The target is a bacterial protein-tyrosine-phosphatase: MLSAHPFWSLEVPRLDGQLLLTPCPGNQQVVMPLALAQLQLAGAGGVLTLMTKDELAARGAGSVGSLVKARGMAWFHLPIADDEAPDEAFEQAWPPVLPQLISLLREGRHLAIHCHGGSGRTGLVAALLLMTQGQPQLEAMAAIRARRPGAFTLACHRHWLDTRGRRLAGAD

The starting binder is a nanobody of 115 residues: QVQLQESGGGLVQAGGSLRLSCAASGSISDEYLLTWYRQAPGKQREWVATMESGGGTLYASSVEGRFTLSRDNAKNTVYLQMNSLKPEDTAVYYCNLLQPSGEYWGQGTQVTVSS

This is the structural model for those sequences.
């Protein structure tokens, strides 16, 4: 049994804050309130949730946003349906959210990014964020896979990142 | 380095009370989580309660209302007051300290609640 909710740290180019790649708080036998306290102790100032509202409810995690906020952390919600690529709603929501993520990281606070398992959708969005900060796509993917080997095993994730994700990151 | 020492375990009749202590020494960060876990024979370790460095407390639903955390900052000691004890509370209770530099465990203290 785990005593601490797992996460994997990833540096962001030229910013002091790190990404914490992590499974959904509460799904690793560390209850959600304790998992969030542990992420905050590790330096998280914000949490980016990639699970849909329905997925959160089905997994008993519907309170994640309110609990994050109650701890004084920023909560960002950018849903991606499980086993799918980000949709147009994600692409439209990303540009206004990105500056807030970067501001948090520039202040030296960490950003926890999670889906259910903390690898597929989490790795995809982590790569997108690294690319916005100038990291080449293949280097970002390799760094993420070194921490979460399940990242980029879905063809739709690789294809989306190589096409629409690259445009969203300004990597062309 | 951090060292944790639990005390206050023992044998008690159902409905009784015990107070566990976790005394911390060494390089204690101003930010930490101090957590009580328990483990009964043949069972997985179970979260009981957590004291946050800022004074906040979290409790497992199985103990809420019966167990209370408190702290003496001068002694670097966290207490777990256990009231209305039941036979199912019988376990070895472990103190855990999580701080940015690492995770530390005590040796455990036995609590036995007889029916």

The site centres on helical target residues Pro33, Leu34, Ala37, Gln38 and Leu41, with Arg71 in another helix and Met1, Ser3 and Val31 in loops. The nanobody meets it with all three CDRs and part of its framework.

Every structure and binding effect described here is computed, not measured. Numbering is sequential along each chain, not by an antibody scheme, and residues belong to the binder unless marked as the target's. Each round is compared with the parent, the best design so far.

## Round 1: positions 50 and 100

In p.Thr50Ile/p.Pro100Gly, CDR2 changes a threonine resting on target Leu34, and CDR3 a proline resting on target Leu41. The pair is predicted to weaken binding severely and is dropped. No reliable complex emerges. Extra bulk at 50 or a looser loop at 100 could be responsible.

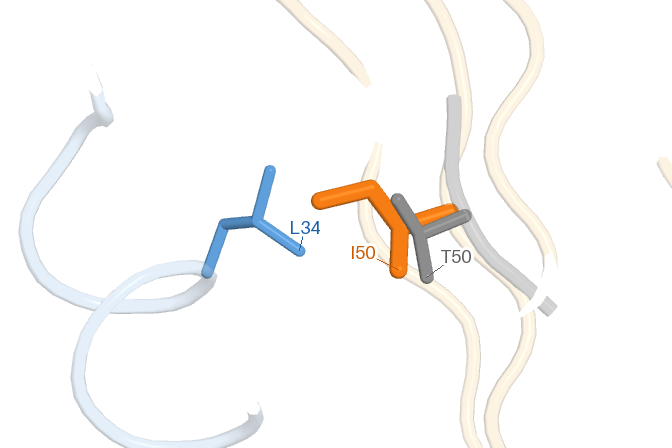
p.Thr50Ile beside target Leu34, overlaid on the parent's pose, with the old side chain gray, the new one orange and target residues blue. Each close-up shows one of several predicted models, with close polar atoms joined by dashes; some don't hold up in repeat predictions, and the text doesn't count them.

## Round 2: position 31

The substitution p.Glu31Arg reverses the charge of a CDR1 residue that only grazes target Leu41. It is predicted to be tolerated, and the parent stays. Arg31 hydrogen-bonds to the backbone of target Leu41, but framework Arg45 loses its bond to the backbone of target Met1, perhaps cancelling the gain.

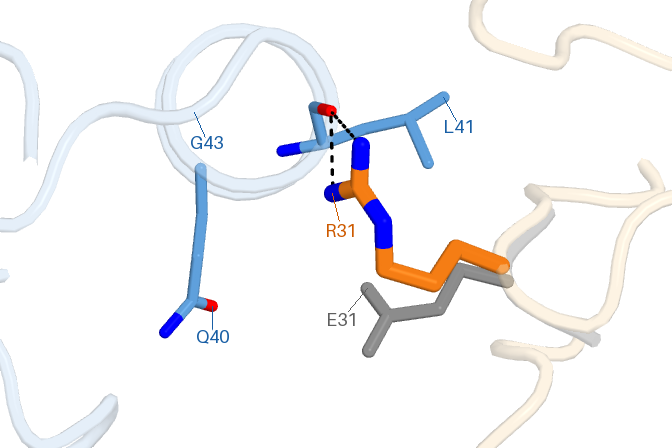
p.Glu31Arg with target Gln40, Leu41 and Gly43.

## Round 3: positions 32 and 33

Both parts of p.Tyr32Asp/p.Leu33Phe lie in CDR1, where Tyr32 brushes target Leu41 and Leu33 sits against target Ala37, Gln38 and Leu41. The variant is predicted to be highly damaging and is discarded. Its placement is uncertain. A rigid ring may not fit the leucine's space, though the new charge could also matter.

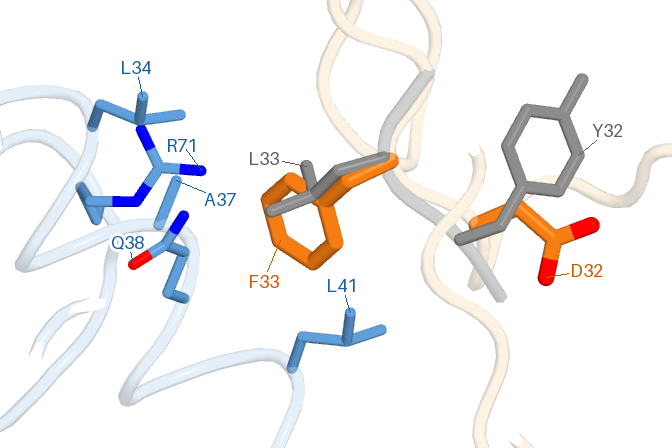
p.Tyr32Asp/p.Leu33Phe overlaid on the parent's pose, near target Ala37, Gln38 and Leu41.

## Round 4: positions 31 and 54

In p.Glu31Arg/p.Gly54Asn, the glutamate skims target Leu41, while the CDR2 glycine has no consistent target contact. The pair is predicted to strengthen binding and becomes the parent. Arg31 now both packs against target Leu41 and bonds to its backbone, as suits a long side chain tipped with hydrogen-bond donors. Asn54 makes no lasting contact. Since arginine alone made little difference, Asn54 may help indirectly, but the contacts do not show how.

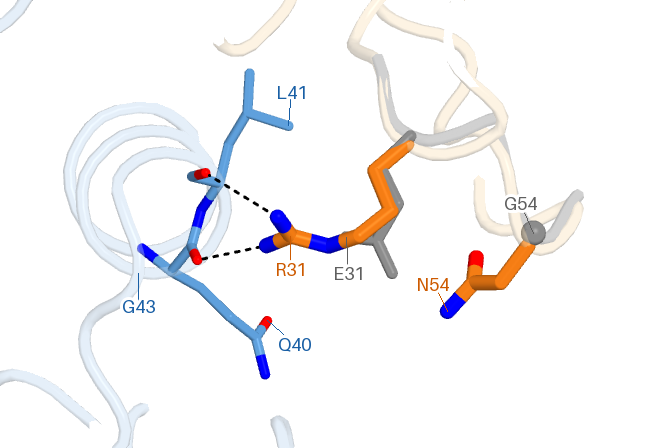
p.Glu31Arg/p.Gly54Asn with target Gln40, Leu41 and Gly43.

## Round 5: positions 33 and 52

With p.Leu33Thr/p.Glu52Trp, the binder replaces the leucine on target Ala37, Gln38 and Leu41 and the CDR2 glutamate that forms a salt bridge with target Arg71. Binding is predicted to weaken sharply, so the parent stands. The complex cannot be modelled with confidence. Threonine offers less nonpolar surface and tryptophan cannot form a salt bridge, so either might account for this.

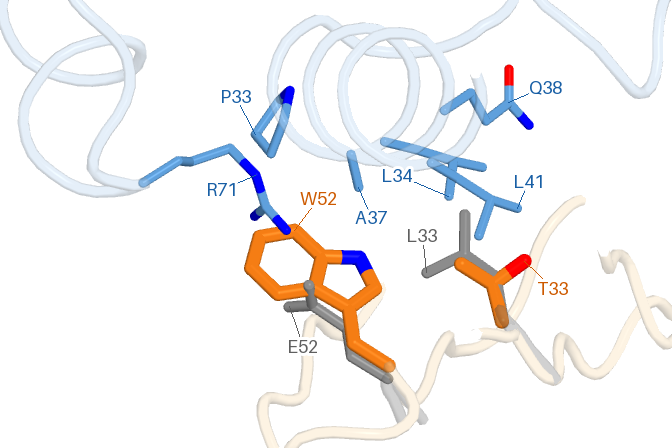
p.Leu33Thr/p.Glu52Trp overlaid on the parent's pose, near target Ala37, Gln38, Leu41 and Arg71.

## Round 6: position 99

Gln99 in CDR3, changed by p.Gln99Glu, makes only glancing contact with target Leu41. The substitution is predicted to be tolerated but is not kept. Glu99 is just as peripheral, which probably explains why the added charge matters little.

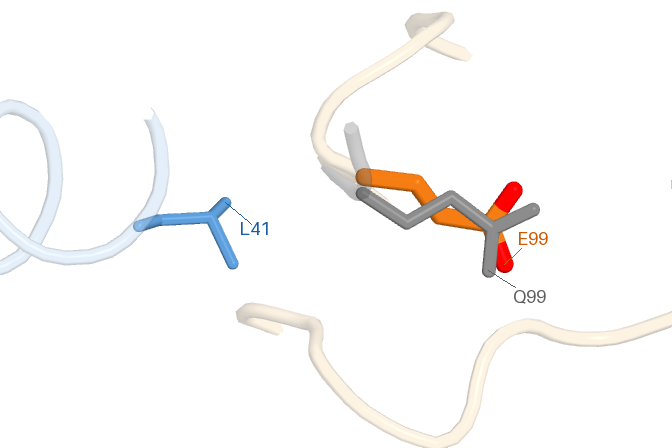
p.Gln99Glu beside target Leu41.

## Round 7: position 33

The substitution p.Leu33Met puts an unbranched side chain in place of the leucine against target Ala37, Gln38 and Leu41. It is predicted to be very damaging and is dropped. Met33 touches the same residues, so the contacts alone give no explanation. Leucine's compact, branched shape may fit this helix face better than a flexible chain.

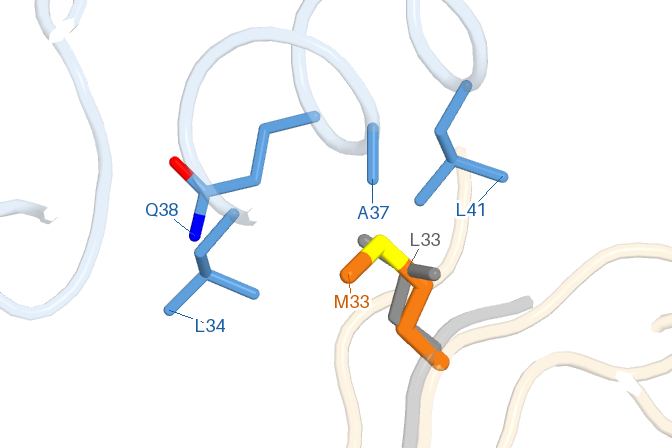
p.Leu33Met with target Leu34, Ala37, Gln38 and Leu41.

## Round 8: positions 32 and 33

In p.Tyr32Glu/p.Leu33Met, the tyrosine at the edge of target Leu41 changes along with the leucine on target Ala37, Gln38 and Leu41. The pair is predicted to weaken binding, and the parent is retained. Both new residues keep their predecessors' contacts, but Arg31 stops packing against target Leu41. The setback is smaller than with methionine alone, so Glu32 may compensate in part, for reasons the contacts do not reveal.

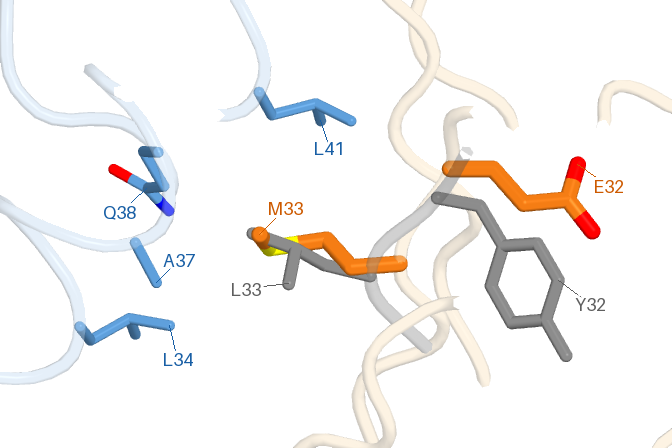
p.Tyr32Glu/p.Leu33Met with target Ala37, Gln38 and Leu41.

## Round 9: position 31

Next, p.Arg31Tyr replaces the arginine that lies against target Leu41 and bonds to its backbone. This is predicted to be damaging, so arginine stays. Tyr31 hardly reaches target Leu41. Its stiff ring presumably cannot supply the packing and the hydrogen bond together.

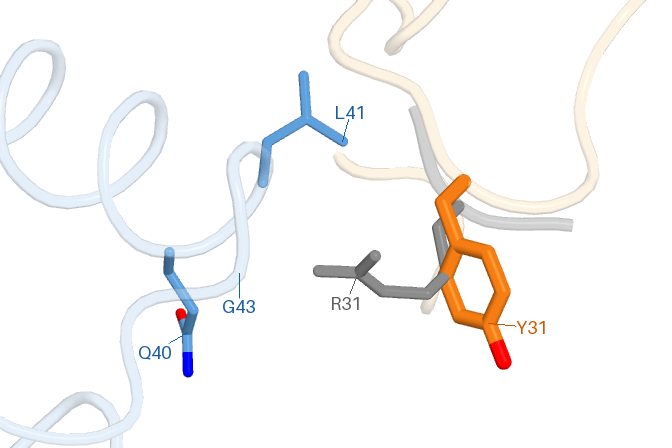
p.Arg31Tyr with target Gln40, Leu41 and Gly43.

## Round 10: position 58

The substitution p.Leu58Phe enlarges a CDR2 residue resting on target Pro33 and Leu34. It is predicted to weaken binding greatly and is discarded. Phe58 keeps both contacts, while Leu33 gains one with target Leu34 and Trp47 one with target Val30. However, Arg31 loses its bond to the backbone of target Leu41. The ring may shift the whole binder, at a cost the added packing does not repay.

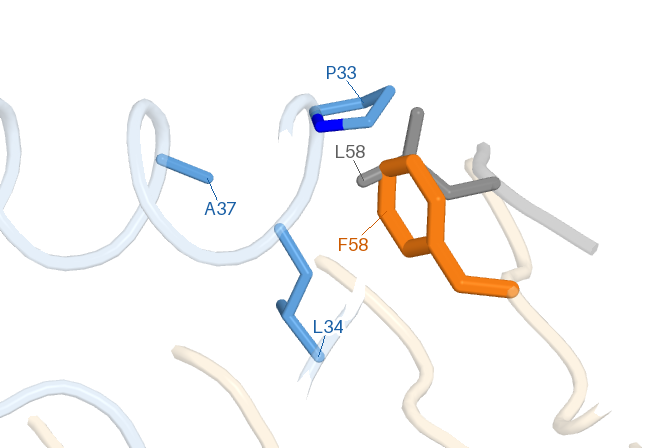
p.Leu58Phe with target Pro33, Leu34 and Ala37.

## Round 11: positions 52 and 58

In p.Glu52Gln/p.Leu58Tyr, CDR2 changes both the partner of target Arg71 and the leucine on target Pro33 and Leu34. The variant is predicted to be severely damaging and is not kept. It has no dependable pose. Loss of the charge pair and crowding by the ring are both plausible causes.

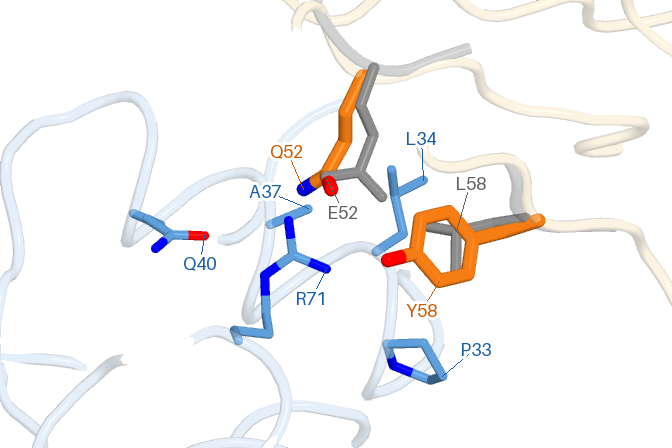
p.Glu52Gln/p.Leu58Tyr overlaid on the parent's pose, near target Pro33, Leu34 and Arg71.

## Round 12: positions 50 and 52

The pair p.Thr50Ile/p.Glu52Gln alters the threonine on target Leu34 and the glutamate paired with target Arg71. Binding is predicted to weaken drastically, leaving the parent in place. Again the binder cannot be placed reliably. Each substitution has appeared in another pair that fared as badly, which casts suspicion on both without isolating either.

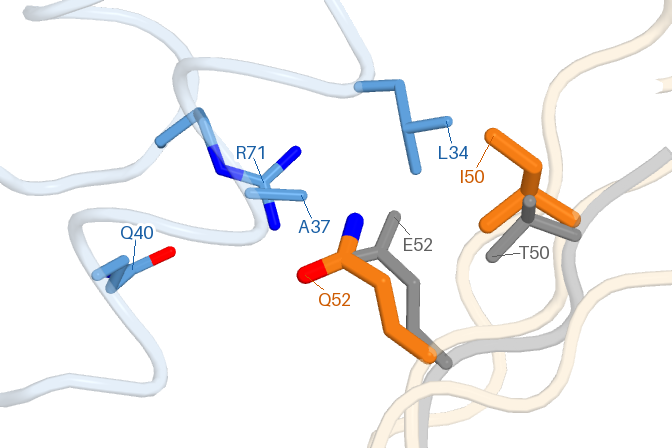
p.Thr50Ile/p.Glu52Gln overlaid on the parent's pose, near target Leu34 and Arg71.

## Round 13: position 103

With p.Glu103Gln, a CDR3 residue that hydrogen-bonds to target Ser3 loses its charge. The substitution is predicted to be advantageous, and the variant becomes the parent. Gln103 keeps the bond. A neutral amide may make it at a lower cost in shedding water than a carboxylate does.

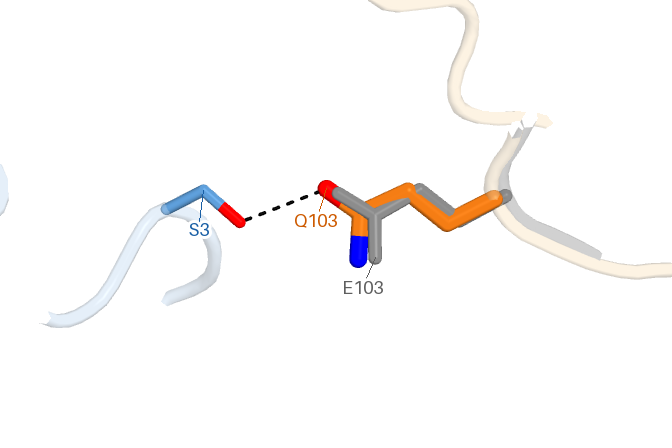
p.Glu103Gln beside target Ser3.

## Round 14: position 31

The substitution p.Arg31Ser shortens the side chain that packs against target Leu41 and bonds to its backbone. It is predicted to be highly damaging and is dropped. No trustworthy pose results. Serine is probably too short for either contact, although that is not the whole explanation, since the starting glutamate held a pose with little contact.

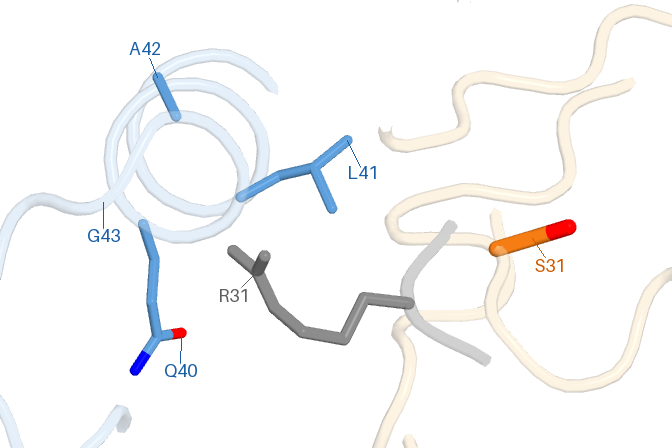
p.Arg31Ser overlaid on the parent's pose, near target Gln40, Leu41, Ala42 and Gly43.

## Round 15: position 100

In this parent, the proline replaced by p.Pro100Glu only brushes target Leu41. The substitution is predicted to be tolerated, and the parent is unchanged. Glu100 has no persistent target contact, while Arg31 gains a hydrogen bond to the backbone of target Gln40. Proline therefore seems dispensable here.

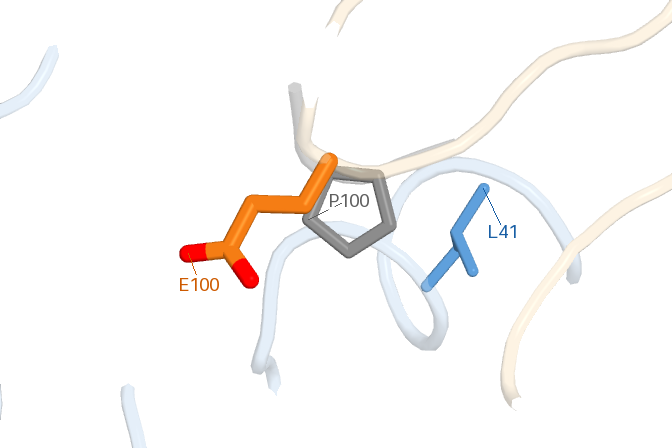
p.Pro100Glu near target Leu41.

## Round 16: position 58

The substitution p.Leu58Phe returns in the Gln103 parent, where Leu58 rests on target Pro33. It is predicted to weaken binding, though less than before, and is not kept. Phe58 reaches target Leu34 as well as Pro33. Broader contact again brings no benefit, suggesting that a ring fits poorly.

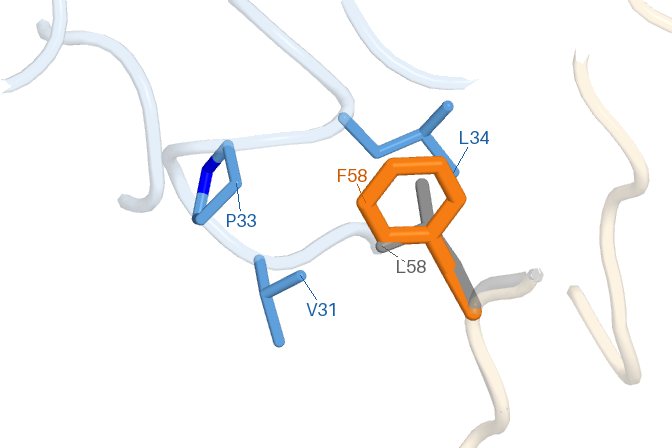
p.Leu58Phe with target Val31, Pro33 and Leu34, the parent overlaid on the variant's pose.

## Round 17: positions 33 and 100

In p.Leu33Tyr/p.Pro100Gln, the leucine on target Ala37, Gln38 and Leu41 changes with the proline that skims target Leu41. The pair is predicted to be very damaging and is discarded. The modelled complex is unreliable. Tyrosine is the likelier cause, since position 100 accepts glutamate, but it is not tested alone.

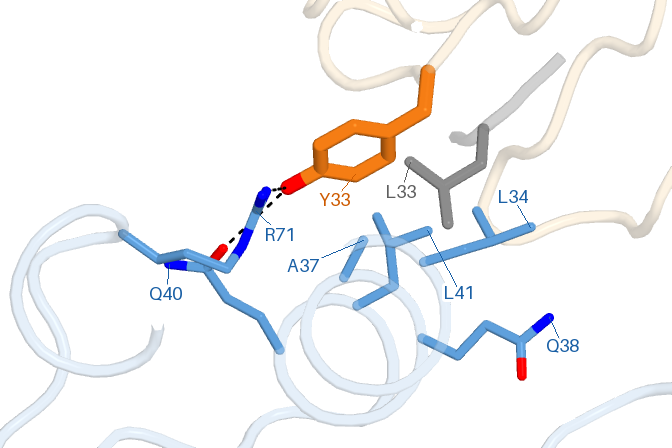
p.Leu33Tyr with target Ala37, Gln38 and Leu41.

## Round 18: positions 31 and 98

The pair p.Arg31Ala/p.Leu98Val trims the arginine bonded to and packed against target Leu41, and the CDR3 leucine on target Gln38 and Leu41. It is predicted to weaken binding heavily, so the parent stands. No clear pose is found. Shortening both probably leaves target Leu41 poorly covered, though their shares cannot be separated.

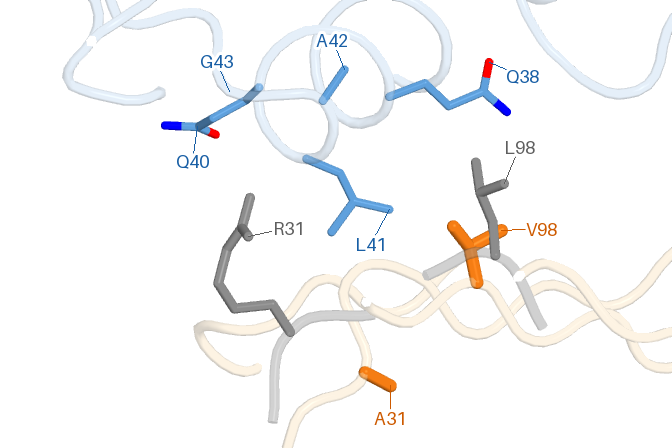
p.Arg31Ala/p.Leu98Val overlaid on the parent's pose, near target Gln38, Gln40 and Leu41.

## What the target wants

The best design is the parent from round 13, carrying p.Glu31Arg/p.Gly54Asn/p.Glu103Gln: QVQLQESGGGLVQAGGSLRLSCAASGSISDRYLLTWYRQAPGKQREWVATMESNGGTLYASSVEGRFTLSRDNAKNTVYLQMNSLKPEDTAVYYCNLLQPSGQYWGQGTQVTVSS

It is predicted to bind far better than the start, with a confidently modelled interface.

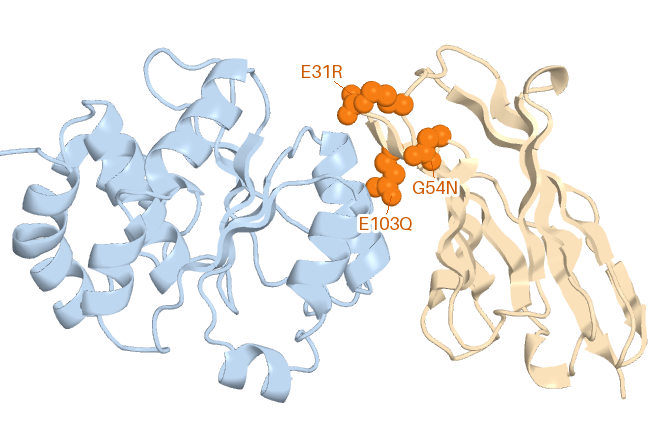
The final complex, with the target pale blue, the binder pale orange and the side chains that differ from the start as orange spheres.

The predictions favor leucines against the target's helical face: Leu33 on target Ala37, Gln38 and Leu41, Leu58 on target Pro33, and Leu98 on target Gln38 and Leu41. They also favor keeping the small Thr50 on target Leu34 and the acidic Glu52 opposite target Arg71, although positions 50, 52 and 98 change only in pairs.

At the edges, the preference is for a long hydrogen-bond donor at 31, with arginine reaching the backbone of target Leu41 in designs that also carry Asn54, and for a neutral amide at 103 beside target Ser3. The framework contacts remain untested: Tyr37 and Trp105 on target Ser3, Arg45 on target Met1, and Trp47 on target Val31 and Leu34.

Positions 99 and 100 each accept glutamate and look the most forgiving. The predictions argue against replacing Leu33, even with methionine, against an aromatic ring at 58, and against a short or aromatic side chain at 31.